Replacements in a nanobody designed against UPF0235 protein BHK69_03685

Target, BHK69_03685 from Alphaproteobacteria: MPAWRESPDGLLLSVRLTPRGGRDGLDGVETLADGREVLKVRVRASPSDGEANAALVALLAKLLGLPRSRVTLVAGASARSKTVLLEGDSATLLARLAAFLAAG

Starting nanobody (VHH): QVQLQESGGGVVGPGGSLRLACAFSGRISDNYFLAWFRQTPGEERDFVAAILLGSGAVSYGDFVEGRFTITRDNAKNTVNLQMNFLKPEDTADYYCAAFDKRRLNPENAYWGQGTQVTVSS

Co-folded model of the target and the binder:
């Protein structure tokens, strides 16, 4: 199962968030033992749900060139494993994500 | 195993047109999308256009502003980028790439070697 899937509004991402990570950034894609993929993300913010979640949203918006209003945490607000909706054209968002991961 | 080869680059005056082609060998499943990127030396890679092979959905980078059209030709196993109203700032190496939309790991992407587009003022 990939770290992302298409939705009518854009992309849904499966994210594993690590707070207190020393810097904000993407750590790549991890394949879990059951074959699921997750996008690993670290943020400098405290593990408090409000702070780490806000930092995750801001980071993804910045990396993908989206306004923050188009990045929504739709599941996992109190968990490290989260689902994020990226509103926009799914092919554009996929290509941008893939390019950032290939560069990075 | 998939190999990608770009063609169609060249030199054109401002306002001119070029059509790039990305020919792919082998079978690319509907789980892939093909994308065009461009890069000038010393700069980051810019997204130009993409097409999802399963649905046919297309997308474009913001700078395209309706000037480019990405299409697929199944008979020729190509994805084409029609570029109209070219500007000097469109000068770059253009690369096609194939990404497996189910596996984000970039090691699974196939890349072409690039084709140069030069728009001389």
């Amino acid at each position: 199962m990939p770290a992302w899937r298409e939705s009518p509004d854009g992309l849904l991402l499966s994210v594993r968030l690590t707070p207190r990570g020393g810097r904000d950034g993407l750590d790549g894609v991890e394949t879990l033992a059951d074959g699921r993929e997750v996008l690993k993300v670290r943020v400098r913010a405290s593990p408090s749900d409000g702070e780490a979640n806000a930092a995750l949203v801001a980071l993804l918006a910045k990396l993908l060139g989206l306004p923050r209003s188009r990045v929504t945490l739709v599941a996992g607000a109190s968990a490290r494993s989260k689902t994020v909706l990226l509103e926009g054209d799914s092919a554009t968002l996929l290509a941008r994500l893939a390019a950032f991961l290939a560069a990075g | 195993q998939v190999q990608l080869q770009e063609s169609g680059g060249g030199v054109v005056g401002p306002g001119g047109s070029l059509r790039l082609a990305c020919a792919f060998s082998g079978r690319i499943s509907d789980n892939y999308f093909l994308a065009w990127f461009r890069q000038t030396p010393g700069e980051e890679r810019d997204f130009v256009a993409a097409i999802l092979l399963g649905s046919g959905a297309v997308s474009y980078g913001d700078f395209v502003e309706g000037r480019f059209t990405i299409t697929r030709d199944n008979a020729k196993n190509t994805v084409n980028l029609q570029m109209n109203f070219l500007k000097p700032e469109d000068t770059a190496d253009y690369y096609c790439a194939a990404f497996d939309k189910r596996r984000l790991n970039p090691e699974n992407a196939y890349w072409g070697q690039g084709t140069q587009v030069t728009v001389s003022s």

The site centered on an alanine-rich target helix running from Ala91 to Ala103, together with Trp4 and Val29 in strands and Pro2, Gly65 and Gly104 in loops. Numbering is sequential along each chain and follows no antibody scheme. All structures and outcomes here were computed, and none was measured in an experiment. The starting nanobody, which served as the first lead, could not be placed reliably on the target.

1. S59A/R102Y was predicted to bind better than the starting design. The binder now had a defined position, with Tyr102 in CDR3 against target Trp4 and Ala59 in CDR2 grazing target Ala95 and Arg96. An aromatic ring plausibly suits tryptophan, and alanine a close approach to the helix, but neither replacement was tried alone. Both were carried forward in the current lead.

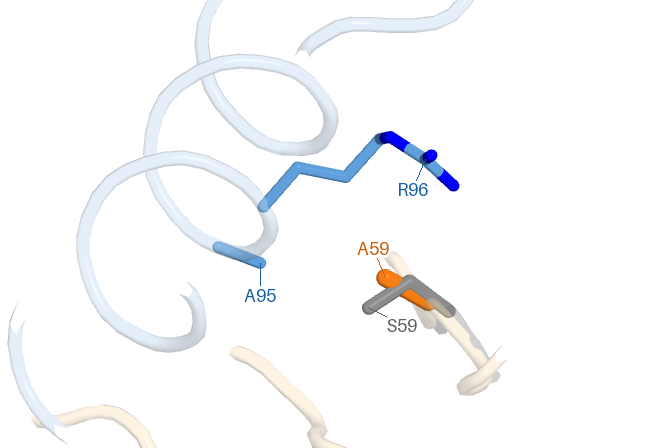
S59A near target Ala95 and Arg96, with the old binder laid onto the new pose; close-ups show the old side chain in gray, the new in orange and target residues in blue. In every panel, a dashed line is a polar contact in that particular model; the text follows the consensus of the predictions, so the two can differ.

2. F33L/L52G/F99Y/Y102F was predicted to be severely damaging. In the current lead, binder Phe33 in CDR1 lay against target Leu94 and Ala95, while binder Leu52, Phe99 and Tyr102 met target Ala91, Ala102 and Trp4, respectively. The mutant had no dependable placement. Four contacting side chains changed together, so the loss could not be assigned to any one.

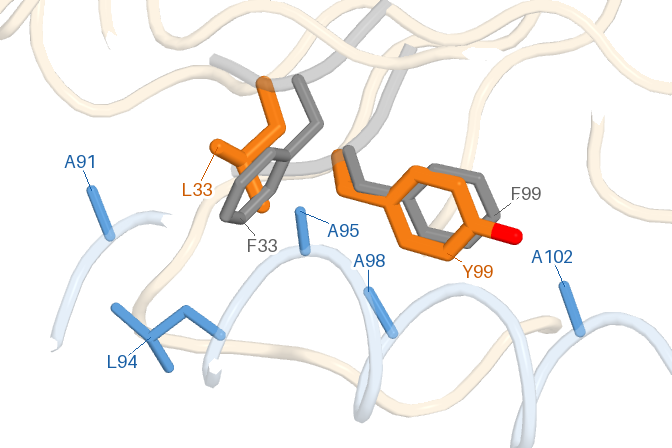
F33L and F99Y with target Ala91, Leu94, Ala95, Ala98 and Ala102.

3. The calculation disfavored P106I. Binder Pro106 had rested on target Leu101 and Ala102, near the end of the helix, and with isoleucine the complex became uncertain. Isoleucine is also nonpolar, which suggests that proline's compact ring or its restraint on the CDR3 backbone was what mattered.

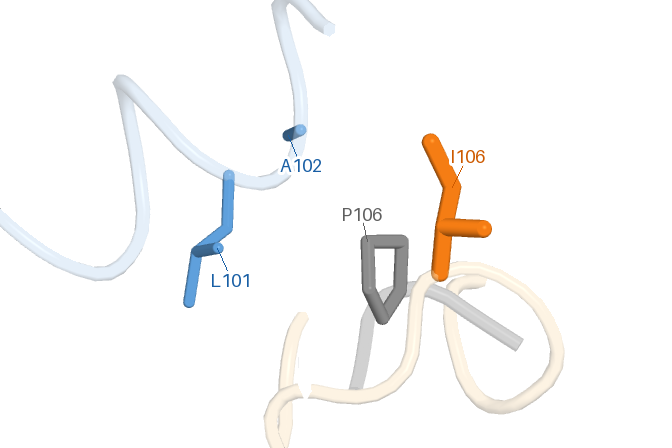
P106I beside target Leu101 and Ala102.

4. A57G/Y102D was predicted to be tolerated, with no clear change. Binder position 57 lost its contact with target Ala91, and the new Asp102 only skimmed target Pro2, Trp4 and Glu37. The packing of binder Tyr102 and Lys101 against that tryptophan was gone. The contacts did not explain why this cost so little, and the current lead was kept.

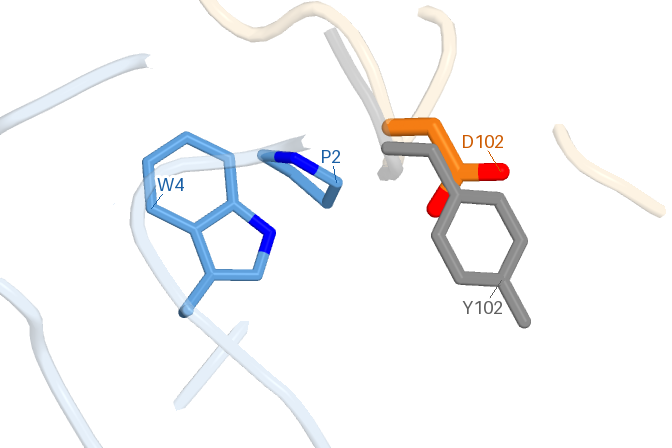
Y102D beside target Pro2 and Trp4.

5. F33N/L52M was predicted to bind far more weakly. Binder Phe33 and Leu52 had covered target Ala91, Leu94 and Ala95, whereas the mutant found no convincing position. A small polar amide is probably a poor substitute for a phenyl ring on this nonpolar patch, although the methionine may have contributed.

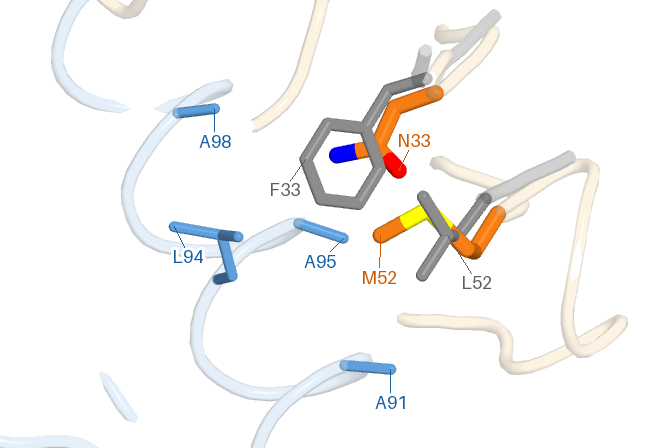
F33N and L52M with target Ala91, Leu94, Ala95 and Ala98.

6. F33Y/L52Y/Y102S/L104H was strongly disfavored by the calculation. Binder Leu104 had touched target Trp4 and Leu101, adding to the helix contacts of binder Phe33 and Leu52 and the tryptophan contact of Tyr102. No trustworthy arrangement remained. Extra bulk along the helix or extra polarity at binder position 104 could have been responsible, among other changes.

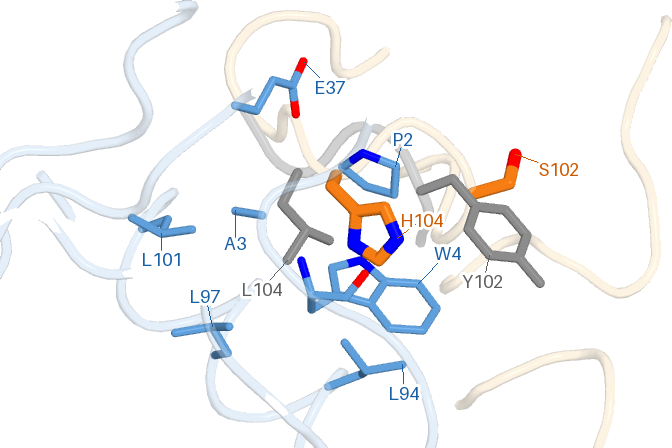
L104H and Y102S, with the mutant laid onto the earlier design's pose, near target residues including Trp4, Leu94, Leu97 and Leu101.

7. L104Y alone was predicted to bind much worse. Once the binder leucine that contacted target Trp4 and Leu101 was replaced, the nanobody could no longer be positioned with confidence. This nonpolar spot seemed to suit an aliphatic side chain better than a rigid ring bearing a polar group, which would also fit the histidine in mutant 6.

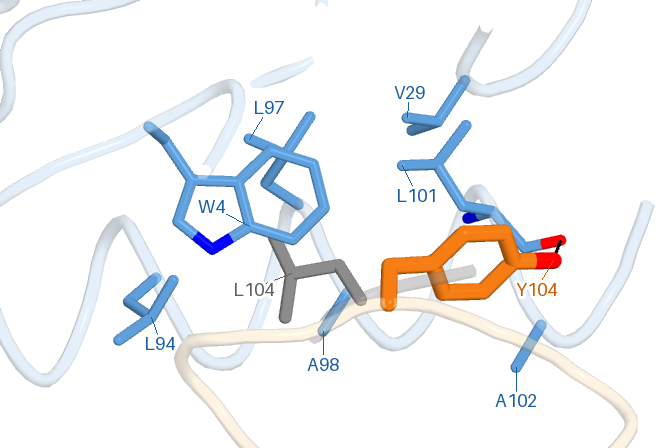
L104Y among target Trp4, Val29, Leu94, Leu97, Ala98, Leu101 and Ala102.

8. A57S was predicted to be tolerated, leaving the design about level with the current lead. Binder Ala57 had sat against target Ala91, and serine kept only a glancing contact. Together with the glycine in mutant 4, this suggested that the contact mattered little. The replacement was not retained.

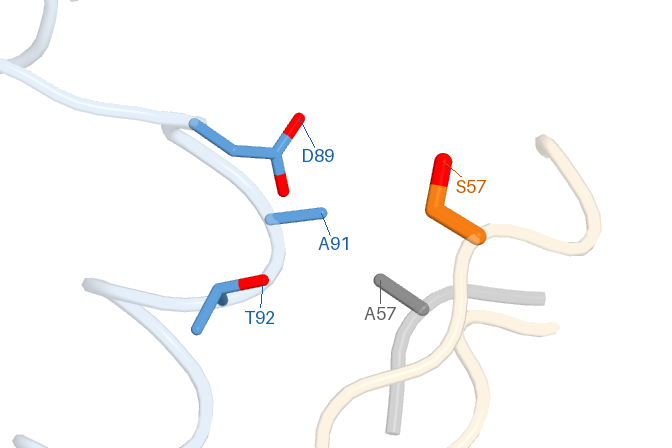
A57S near target Asp89, Ala91 and Thr92.

9. F33L/K101S was predicted to bind about as well as the current lead. Binder Leu33 still reached target Ala95 but not Leu94. Binder Ser101 gave up lysine's packing against target Trp4, yet kept the backbone hydrogen bond to it and the contact with target Leu94. Those surviving interactions may have been enough. Neither replacement was carried forward.

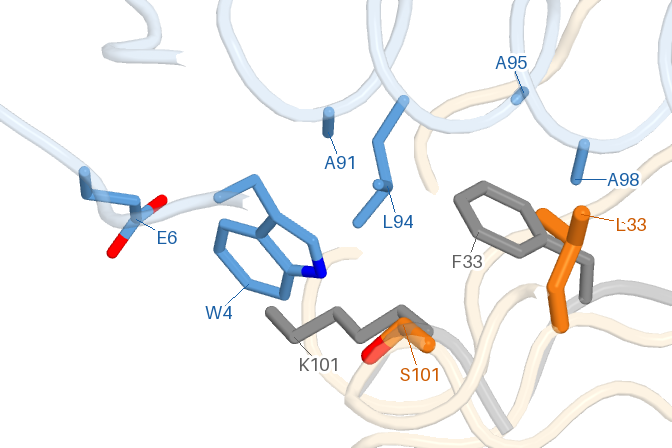
K101S and F33L with target Trp4, Glu6, Ala91, Leu94, Ala95 and Ala98.

10. S55Q/K101D was predicted to bind more weakly. Binder Ser55 had only brushed target Ala91, while binder Lys101 had engaged target Trp4 and Leu94. The mutant's placement was uncertain. A carboxylate may be unwelcome beside those nonpolar residues and the nearby target Glu6, but the glutamine's effect was not separated out.

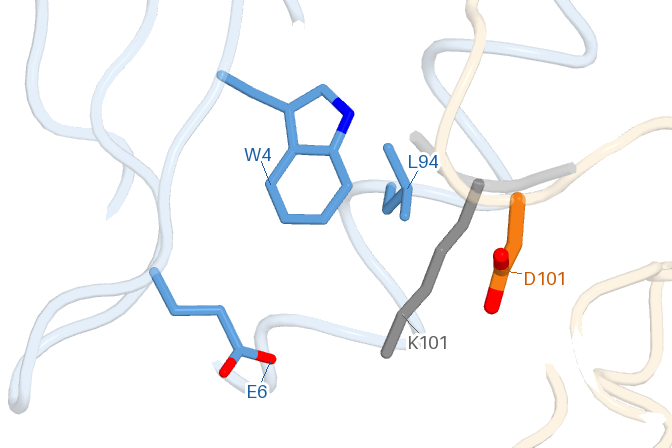
K101D near target Trp4, Glu6 and Leu94.

11. N105G was predicted to bind far more tightly, and this mutant became the current lead. Binder Asn105 had lightly touched target Val29, and glycine was just as marginal against target Leu101 and Ala102. The larger changes lay elsewhere: binder Val58 gained a backbone hydrogen bond to target Thr92, and binder Phe99 spread onto target Ala98 and Ala99. Meanwhile, binder Phe37, Leu52 and Leu104 lost contact with target Ala102, Ala91 and Trp4, respectively. Glycine's small size and backbone freedom probably let the nanobody settle differently along the helix.

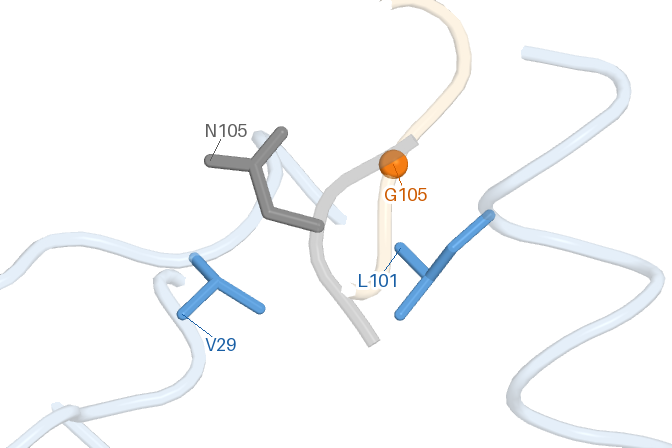
N105G with target Val29 and Leu101.

12. K101Y was predicted to be highly damaging. The binder's new tyrosine kept both the backbone hydrogen bond and the packing with target Trp4, but lost target Leu94. The tolerated serine in mutant 9 had kept that leucine contact, so reaching it may matter more than covering the tryptophan. The ring may also have been too bulky.

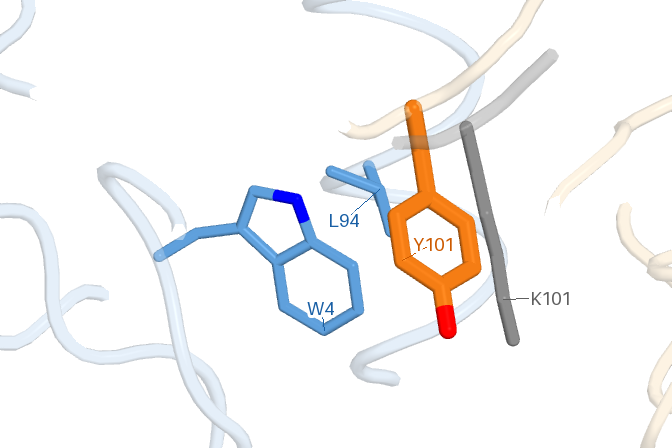
K101Y beside target Trp4 and Leu94.

13. V58T/D100S/E107R/N108Y was predicted to be advantageous, and all four replacements entered the current lead. Binder Thr58 preserved valine's backbone hydrogen bond to target Thr92, and the other three positions made no persistent target contact before or after. Elsewhere, binder Leu104 gained target Val29, and framework Trp111 gained target Ala103. The benefit may have come indirectly from the shape or charge of CDR3, which lost two acidic residues, but no single replacement could be credited.

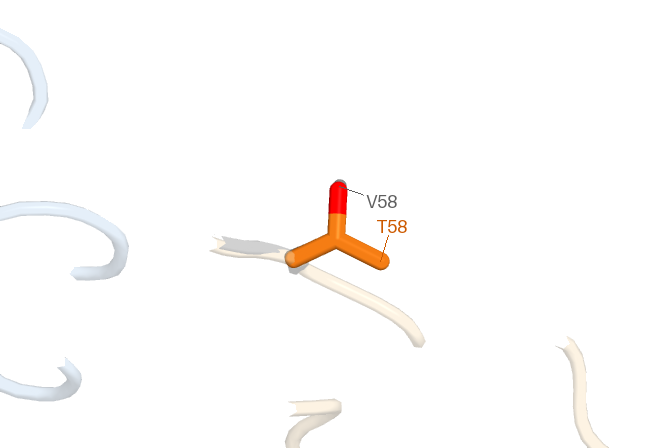
V58T, with no target residue close enough to be drawn.

14. The calculation heavily disfavored S29D/A59S/G105S/Y108N. Binder Ala59 had leaned on target Thr92, and binder Gly105 had just reached target Leu101 and Ala102, while the other two positions lacked lasting contacts. The mutant gave no well-defined complex. Either serine might have undone an earlier gain, by adding polarity at 59 or restricting the loop at 105, though neither was isolated.

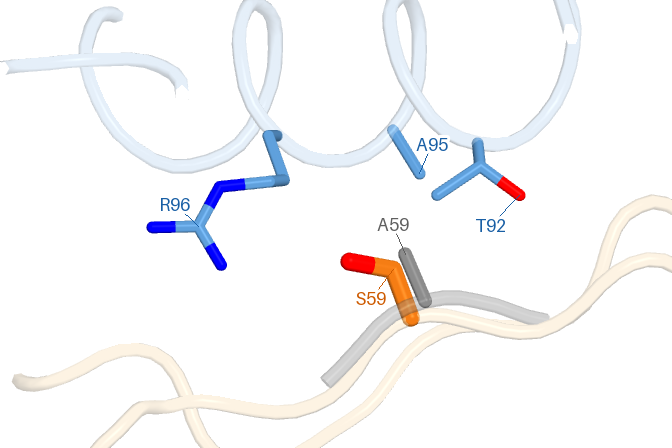
A59S near target Thr92, Ala95 and Arg96.

15. A59S/F99I was predicted to bind far worse. Binder Phe99 had lain across target Ala98, Ala99 and Ala102, with binder Ala59 against target Thr92, and the mutant could not be placed reliably. Alanines leave a flat helix face that a broad ring may cover better than branched isoleucine. However, A59S also appeared in mutant 14 and could account for the loss itself.

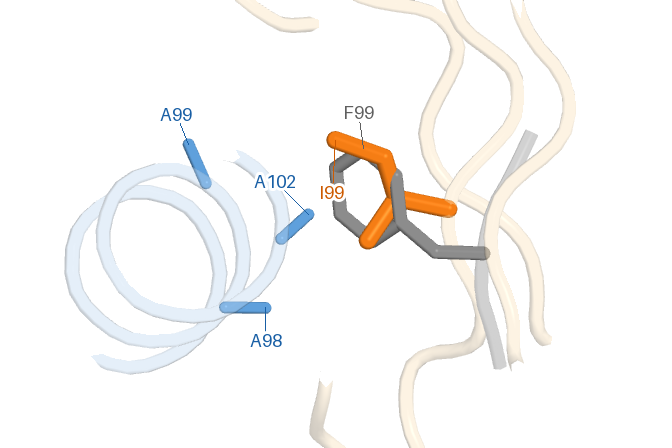
F99I with target Ala98, Ala99 and Ala102.

16. For F33G/A59T/K101R/Y102K, much weaker binding was predicted. Binder Phe33 had spanned target Leu94, Ala95 and Ala98, and binder Ala59 had met target Thr92. Binder Lys101 and Tyr102 had together covered target Pro2, Trp4 and Leu94. No credible arrangement survived. Removing the ring at position 33 probably stripped away nonpolar packing, but the other replacements could share the blame.

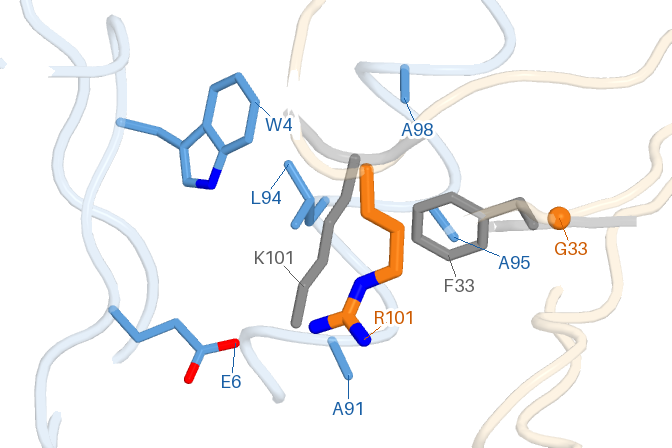
K101R and F33G with target Trp4, Glu6, Ala91, Leu94, Ala95 and Ala98.

The best design overall was mutant 13, carrying V58T/S59A/D100S/R102Y/N105G/E107R/N108Y relative to the start. It was predicted to bind far better than the starting nanobody, and its interface was modelled with confidence.

Final nanobody: QVQLQESGGGVVGPGGSLRLACAFSGRISDNYFLAWFRQTPGEERDFVAAILLGSGATAYGDFVEGRFTITRDNAKNTVNLQMNFLKPEDTADYYCAAFSKYRLGPRYAYWGQGTQVTVSS

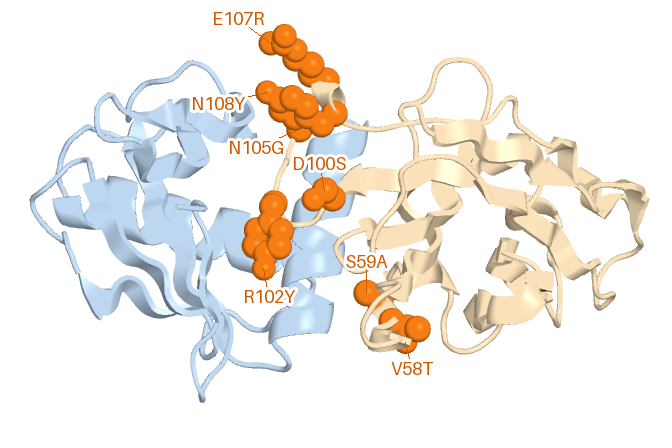
The whole final complex, with the target in pale blue, the binder in pale orange and side chains that differ from the start as orange spheres.

The predictions favored a binder that covered the target's alanine-rich helix with broad nonpolar side chains. Binder Phe33 and Phe99 spanned target Leu94, Ala95, Ala98, Ala99 and Ala102, supported by framework Phe37, Phe47 and Trp111 around target Ala99 and Ala103. Binder Leu104 supplied an aliphatic contact with target Val29, Ala98 and Leu101, while binder Pro106 and Ala109 met target Gly104 and Ala102, respectively. Binder Tyr102 lay against target Pro2 and Trp4, although its ring had been dispensable in one earlier mutant.

Polar anchoring came from backbone hydrogen bonds linking binder Thr58, Tyr60 and Lys101 to target Thr92, Arg96 and Trp4, respectively, and from a salt bridge between binder Asp62 and target Arg96. The clearest single preference was for glycine at binder position 105, and alanine at 59 was favored on less direct evidence. The calculations argued against tyrosine at binder positions 101 and 104 and isoleucine at 106. Less certainly, because other replacements accompanied them, they also disfavored asparagine or glycine at 33, aspartate at 101 and giving up phenylalanine at 99.